# Designing a nanobody against a RelE/ParE family toxin

This site asks a binder to satisfy two kinds of chemistry at once. The target, a type II toxin-antitoxin system RelE/ParE family toxin from Herbaspirillum, offers a helix with a greasy face that turns polar and acidic along its length, beside a strand carrying two large aromatic residues. The binder is a nanobody. Every structure and every outcome below is computed by a model that scores predicted interfaces; nothing here is measured.

Target sequence: MGLSVQQLAAVQEVLQDATHANALAALRSALPRLVCSRCDQEDMRGETPYWRGHRYALYLVDTDAHCWRVVDGPDEASGVVIVRFS

Starting nanobody sequence: QVQLQESGGGLVQAGGSLRLSCAASGNISSINVTGWYRQAPGKERELVAGITSGGGAIYADSVKGRFTISRDNAKNTVYLQMNSLKPEDTAVYYCAVFNVYFGRINEDFTYWGQGTQVTVSS

Backbone model:
Amino acid sequence: MGLSVQQLAAVQEVLQDATHANALAALRSALPRLVCSRCDQEDMRGETPYWRGHRYALYLVDTDAHCWRVVDGPDEASGVVIVRFS
Amino acid sequence: QVQLQESGGGLVQAGGSLRLSCAASGNISSINVTGWYRQAPGKERELVAGITSGGGAIYADSVKGRFTISRDNAKNTVYLQMNSLKPEDTAVYYCAVFNVYFGRINEDFTYWGQGTQVTVSS
């Protein structure tokens, strides 16, 4: 199962909207079935983000295993990780 | 209201290339998804490729590696570059635009083009 283009658009819309004080909470509210997490930049060192917005980097992840895996594209993704730029 | 102007369809031999264009005009500020869909005779309309206003792209399995969706923000135009065309790509191709807000499609901002025929001969 992967992300649809609608889900990807919803994620990007939330992350680009500067009015969200808590982007993670907004993502979970907008996409209650999508696994969403926030990490620090150090936690994602060595990983390549799928998309860079103005305030957040977006990583796509496969959450089917104990250790989540960053994936290259939406068709493999079951979750997202966001990192706020410092 | 949004107006969509599709172009670039036609007849091409297998292995050839075409580039479809979808130019959007009007009240487009709320559009954050553009998609190319196709419908062959006797088949259901299917998504071919989609692109978000943020630049993320998604492809149907049947076109991955052969088709590329892209966007020119200055022209409000979305392109579908179709390479290595096969007879099974023959269909009417439709451009559609959507507003996705909090995970839902806002039906008031859904618009479809009239379609452009792509025919791939063997």

Residues are numbered sequentially along each chain, not by an antibody scheme. On the target, Val5, Leu8, Ala9 and Ala10 form the greasy part of the helix, Gln12, Glu13 and Gln16 the polar part, and Tyr50 and Trp51 the strand. In the starting model, the binder's Val33 (CDR1) and Ile58 (CDR2) cover target Val5, Thr52 (CDR2) hydrogen-bonds to Gln12, and Val100 and Tyr101 (CDR3) lie along the helix. Binder Lys64, in the framework, pairs with target Asp75.

Each variant is compared with the reference, meaning the best design so far, which begins as the starting nanobody.

## Gly54Tyr with Phe102Leu

Gly54Tyr in CDR2 and Phe102Leu in CDR3, against the reference: predicted better. Gly54 offers only a backbone hydrogen bond to target Trp51. Tyr54 lies against Gln12, Glu13, Gln16 and Trp51 and hydrogen-bonds to Glu13. Phe102 sits against target Val14 and Ala30, while Leu102 keeps only a slight touch on Ala30. The new aromatic, polar contacts of Tyr54 probably help, but the two changes are not separated. Both are carried forward.

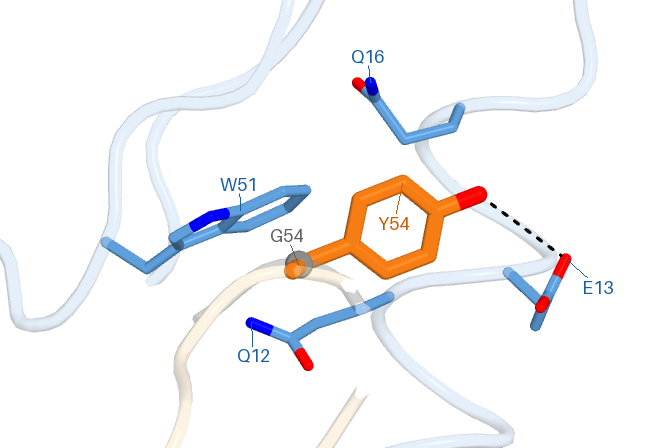
Gly54Tyr near target Gln12, Glu13, Gln16 and Trp51, with the old side chain gray, the new one orange and the target's residues blue. The close-ups each come from a single predicted structure, whose polar contacts are dashed; only those that persist from model to model count as bonds in the text.

## Tyr54Ser with Ala57Phe

For the variant with Tyr54Ser and Ala57Phe, both in CDR2, we'd expect weaker binding than the reference's. Ser54 still reaches target Gln12 and Trp51 and gains a hydrogen bond to Gln16, but the contact with Glu13 goes. Position 57 keeps its backbone hydrogen bond to target Tyr50, and Phe57's ring adds no clear contact. The smaller surface of serine is a plausible cause, though Phe57 may share the blame. The reference keeps Tyr54 and Ala57.

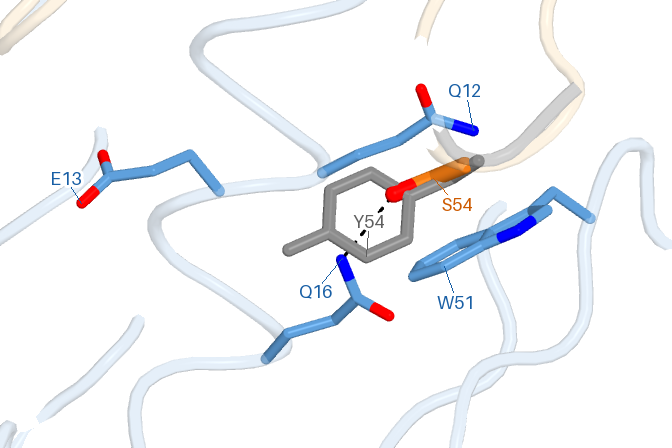
Tyr54Ser near target Gln12, Glu13, Gln16 and Trp51.

## Gly56Asn

Variant Gly56Asn, a change in CDR2; target binding is predicted to be enhanced. Gly56 only grazes target Leu8, Gln12 and Tyr50. Asn56 hydrogen-bonds to Gln12 and rests against Tyr50. In exchange, binder Asn32 loses a hydrogen bond to Glu13, and Tyr54 moves out of contact with that residue. A polar side chain next to a polar glutamine likely accounts for the gain. Asn56 joins the reference.

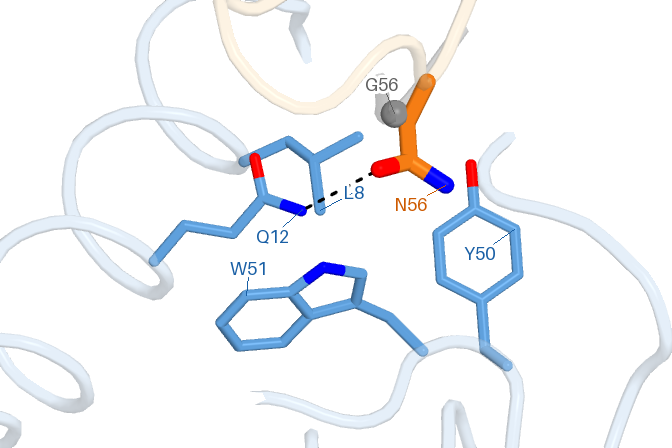
Gly56Asn near target Leu8, Gln12, Tyr50 and Trp51.

## Tyr101Arg

On the matter of Tyr101Arg, in CDR3, predicted binding is essentially unaffected. Tyr101 lies against target Glu13; Arg101 instead forms a salt bridge with Asp17. One favorable contact seems to stand in for another, since the positive charge suits an acidic neighbor. The reference keeps Tyr101.

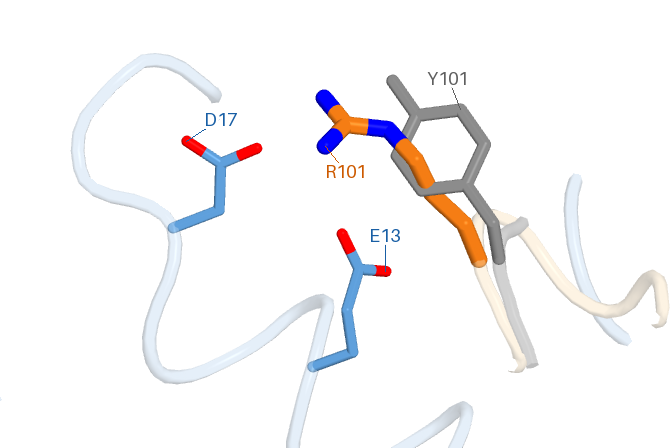
Tyr101Arg near target Glu13 and Asp17.

## Tyr101Phe with Ile105Leu

Tyr101Phe and Ile105Leu, both in CDR3, against the reference: predicted much worse. Tyr101 loses its contact with target Glu13 on becoming phenylalanine, and Ile105 loses its contact with Gln6 on becoming leucine. Neither new side chain holds a steady place on the target. Phenylalanine lacks the hydroxyl that suits an acidic neighbor, which may matter, but this pair cannot say which change does the harm. The reference stays as it is.

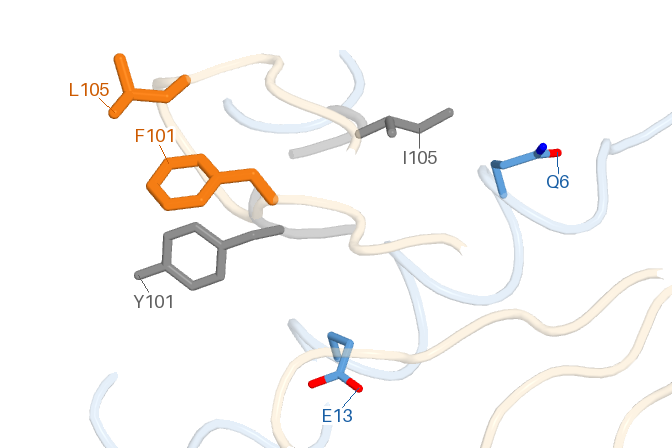
Tyr101Phe and Ile105Leu near target Gln6 and Glu13.

## Tyr54Ser alone

For the Tyr54Ser variant, now with Ala57 left in place, we'd expect binding to be far weaker than the reference's. In the reference, Tyr54 covers target Gln12, Gln16 and Trp51. The model does not place Ser54 reliably, so its contacts cannot be described. Serine is too small to replace the tyrosine's broad aromatic surface, a reasonable explanation for the loss. Tyr54 remains in the reference.

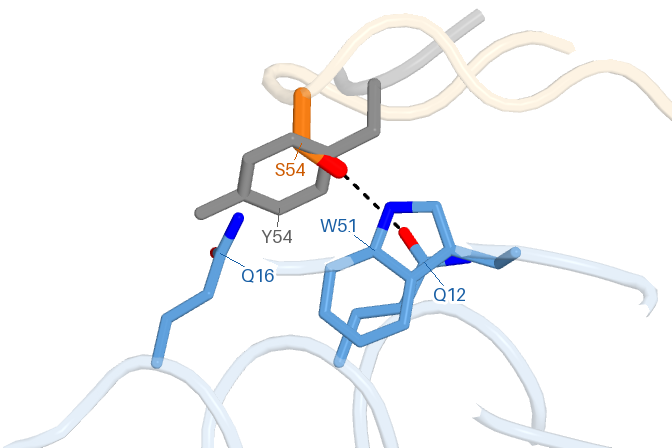
Tyr54Ser near target Gln12, Gln16 and Trp51.

## Tyr54Gly

Variant Tyr54Gly, at the same CDR2 position; target binding is predicted to be greatly diminished. The contacts at stake are again those with target Gln12, Gln16 and Trp51. Gly54 is not reliably placed either, but with no side chain it cannot supply tyrosine's surface, which probably explains the drop. The reference still carries Tyr54.

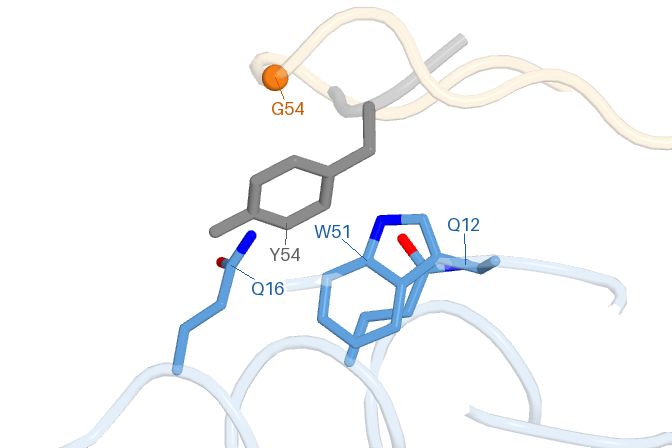
Tyr54Gly near target Gln12, Gln16 and Trp51.

## Asn56Met

On the matter of Asn56Met, in CDR2, predicted binding suffers badly. Asn56 hydrogen-bonds to target Gln12 and rests against Tyr50. Met56 touches more of the target, reaching Leu8, Gln12, Tyr50, Trp51 and Leu58, and neighboring Ser53 and Tyr54 pick up new hydrogen bonds. Binder Val100, however, loses touch with Ala10. The added contacts do not explain the result; losing the asparagine's own polar bond to Gln12 is one possible reason. Asn56 stays in the reference.

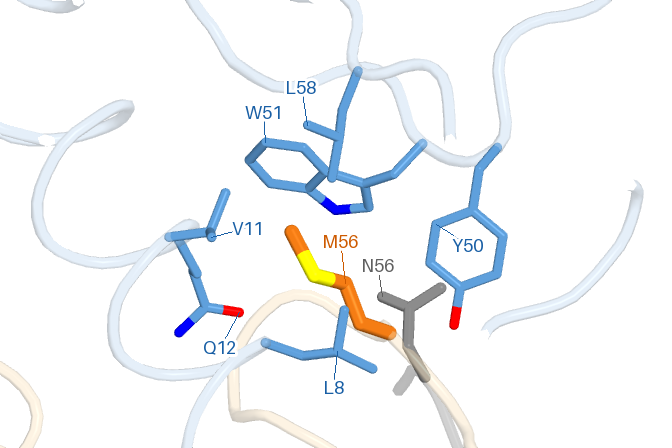
Asn56Met near target Leu8, Val11, Gln12, Tyr50, Trp51 and Leu58.

## Tyr101Phe alone

Tyr101Phe in CDR3, without the change at 105, against the reference: predicted much worse. The ring loses its contact with target Glu13, and the whole binder settles differently on the target. Only a hydroxyl separates the two side chains, so the loss of that polar group beside an acidic residue is the likely cause. This also shows that the change at 101 is enough to do harm without Leu105. The reference retains Tyr101.

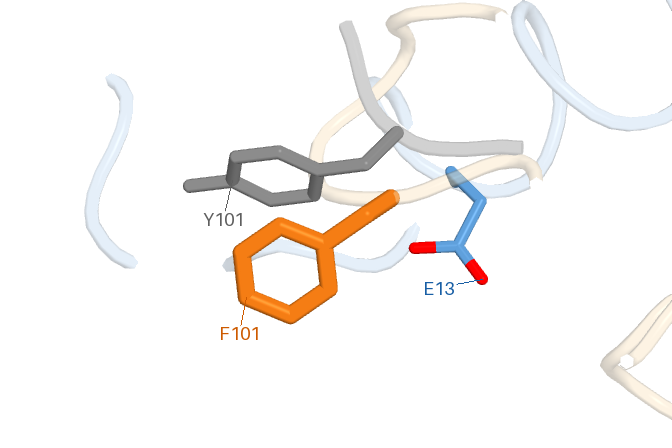
Tyr101Phe near target Glu13.

## Gly50Ser

For the Gly50Ser variant, at the start of CDR2, we'd expect binding to be far weaker than the reference's. Gly50 lies close to target Val5 with little real contact, and Ser50 gains only a faint touch on Ala9. The binder shifts: Val33 slides from Val5 to Ala9, and Thr52 loses both Leu8 and its hydrogen bond to Gln12. Even a small side chain may be too much at this tight spot. Gly50 is kept.

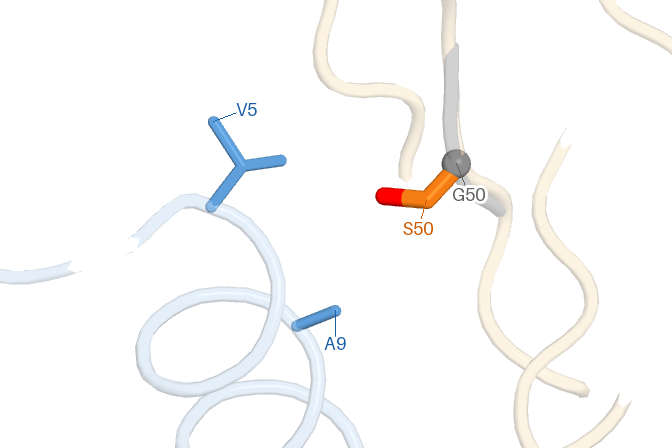
Gly50Ser near target Val5 and Ala9, with the old binder laid onto the new pose.

## Gly50Ala with Val100Arg

Variant Gly50Ala with Val100Arg, one change in CDR2 and one in CDR3; target binding is predicted to be greatly diminished. Ala50 now presses on target Val5. Val100 gives up its greasy contacts with Gln6 and Ala10, and Arg100 forms a salt bridge with Glu13 instead. Asn32 gains contacts with Ala9 and Glu13, while Ile58 loses Ser4. The new charge pairing evidently does not make up for what is lost, but the pair leaves the responsible change unresolved. Neither is kept.

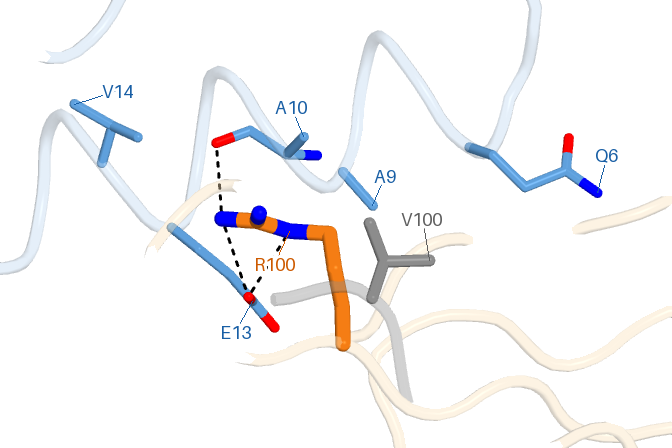
Val100Arg near target Gln6, Ala9, Ala10, Glu13 and Val14.

## Ile58Val

On the matter of Ile58Val, in CDR2, predicted binding improves. Ile58 touches target Ser4, Val5 and Pro74; Val58 keeps Val5 and Pro74 but lets go of Ser4. The contacts alone do not explain a gain. Valine is still greasy but slightly smaller, and may simply fit with less crowding. Val58 is carried forward.

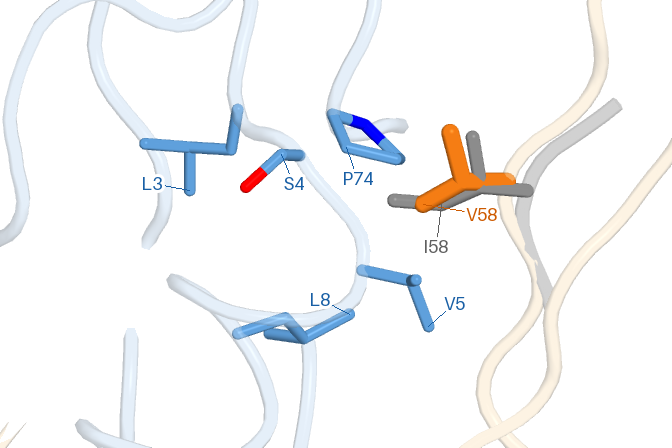
Ile58Val near target Leu3, Ser4, Val5, Leu8 and Pro74.

## Asn32Tyr

Asn32Tyr in CDR1, against the reference: predicted much worse. Asn32 only brushes target Ala9 and Glu13, and Tyr32 does no more than brush Glu13. The binder moves, however: Val33 leaves Val5 for Glu13, framework Leu47 comes down on Val5 and Gln6, and Thr52 loses Leu8 and its hydrogen bond to Gln12. The bulk of tyrosine probably does not fit here without disturbing its neighbors. The reference keeps Asn32.

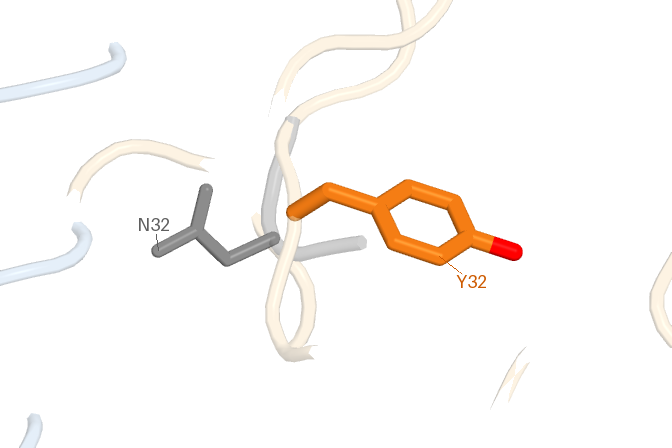
Asn32Tyr, with the old binder laid onto the new pose and no target residue close enough to be drawn.

## Asn56Gly with Tyr101Arg

For the variant with Asn56Gly in CDR2 and Tyr101Arg in CDR3, we'd expect weaker binding than the reference's. Gly56 gives up the hydrogen bond to target Gln12 and merely skims Tyr50. Arg101 forms a salt bridge with Glu13, and Asn32 and Tyr54 regain contacts with that same residue, but Val100 loses Ala10. The missing polar side chain at 56 is a likely contributor, since Tyr101Arg alone was predicted neutral earlier. The reference is unchanged.

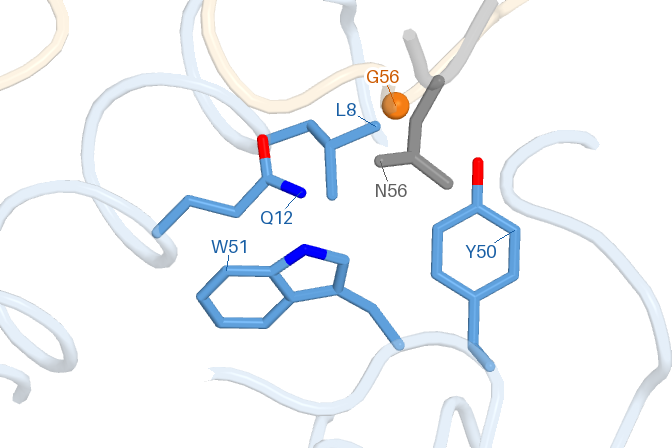
Asn56Gly near target Leu8, Gln12, Tyr50 and Trp51.

## Gly50Leu

Variant Gly50Leu, again in CDR2; target binding is predicted to be diminished. Leu50 makes real contact with target Val5, Gln6 and Ala9, yet the binder shifts. Val33 loses Val5, and Thr52 exchanges its hydrogen bond to Gln12 for looser contact and drops Leu8. The greasy contact gained seems not to repay the displacement a bulkier side chain may cause. Gly50 stays.

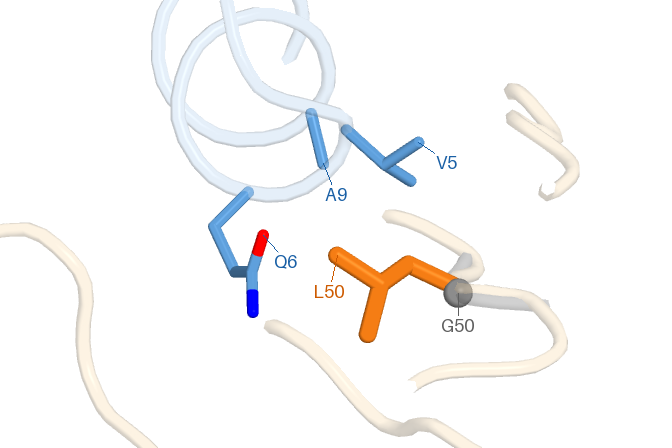
Gly50Leu near target Val5, Gln6 and Ala9, with the old binder laid onto the new pose.

## Tyr101Arg beside Val58

On the matter of Tyr101Arg, tried again now that the reference carries Val58, predicted binding is once more about the same. Here Arg101 stays on target Glu13, keeping Tyr101's contact and adding a salt bridge. Opposite charges suit each other, but the gain apparently only offsets what tyrosine already provides. Tyr101 remains in the reference.

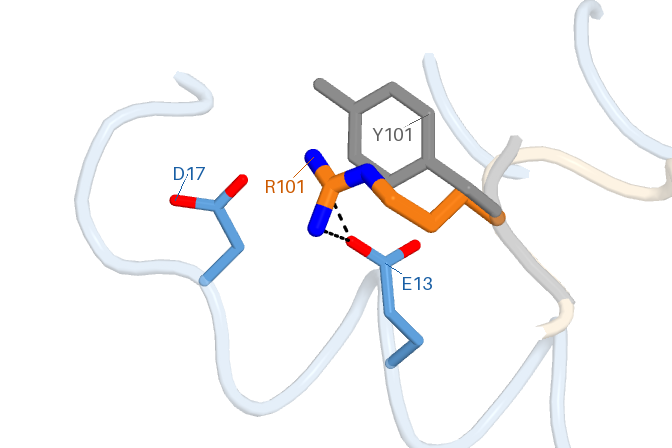
Tyr101Arg near target Glu13 and Asp17, in the design carrying Val58.

## Ala57Met

Ala57Met in CDR2, against the reference: predicted much worse. Ala57 lies at the edge of target Tyr50 and Pro74, and Met57 touches the same two residues just as lightly. The contacts do not explain so large a loss. The reference keeps Ala57.

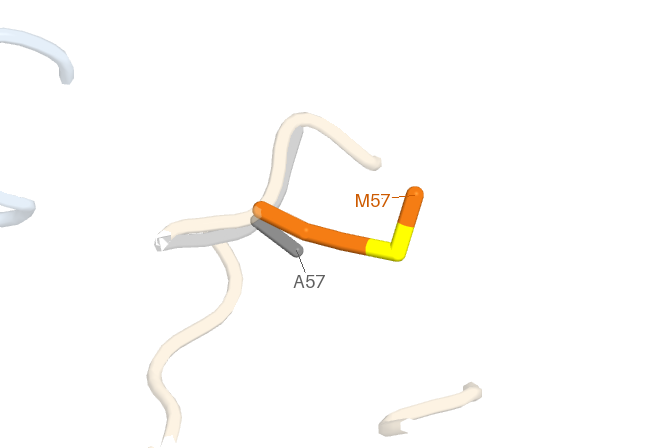
Ala57Met, with no target residue close enough to be drawn.

## Gly50Arg with Gly103Thr

For the variant with Gly50Arg in CDR2 and Gly103Thr in CDR3, we'd expect binding to be far weaker than the reference's. Gly50 lies near target Val5, and Gly103 near Ala10, Ala30 and Leu31. Neither new side chain is placed reliably, so the contacts cannot explain the result. A large, charged arginine near greasy Val5 is an unpromising match, but Thr103 may also contribute. Both glycines stay.

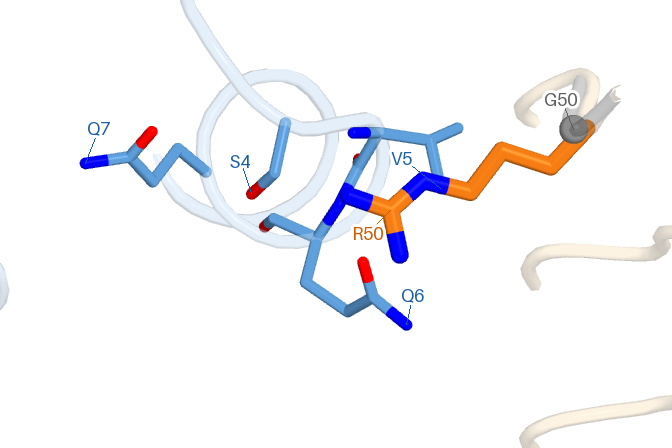
Gly50Arg near target Ser4, Val5, Gln6 and Gln7, with the variant laid onto the earlier design's pose.

## The design that stands at the end

The best design carries Gly54Tyr, Phe102Leu, Gly56Asn and Ile58Val, and its predicted binding is far better than the starting nanobody's.

Final nanobody sequence: QVQLQESGGGLVQAGGSLRLSCAASGNISSINVTGWYRQAPGKERELVAGITSYGNAVYADSVKGRFTISRDNAKNTVYLQMNSLKPEDTAVYYCAVFNVYLGRINEDFTYWGQGTQVTVSS

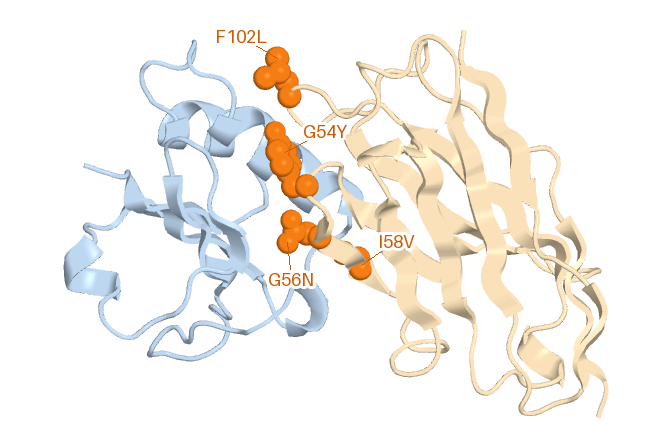
The whole final complex, target pale blue and binder pale orange, with the side chains that differ from the start as orange spheres.

## What this target wants from a binder

The predictions favor a binder whose CDR2 carries much of the interface. Position 54 calls for a broad, polar aromatic: tyrosine covers target Gln12, Gln16 and Trp51, and neither serine nor glycine replaces it. Position 56 favors asparagine, which bonds to Gln12; methionine fares badly despite touching more, and glycine fares worse in a pair. Position 58 wants a compact greasy side chain against Val5 and Pro74, with valine ahead of isoleucine.

In CDR3, position 101 needs a polar or positive group facing the acidic Glu13 and Asp17. Tyrosine and arginine are predicted equivalent, while phenylalanine is costly. Val100 is best left greasy beside Gln6 and Ala10, though its only replacement came with a second change. Leu102 arrived with Tyr54, so its own worth is unknown.

Avoid side chains at position 50, where every replacement of glycine lowers predicted binding, two of them in pairs. Avoid bulk at 32, where tyrosine shifts the binder, and at 57, where methionine is costly for reasons the contacts do not show. Val33, Thr52 and Lys64 were never changed, but their contacts with Val5, Gln12 and Asp75 persist in the final model and are sensible to preserve.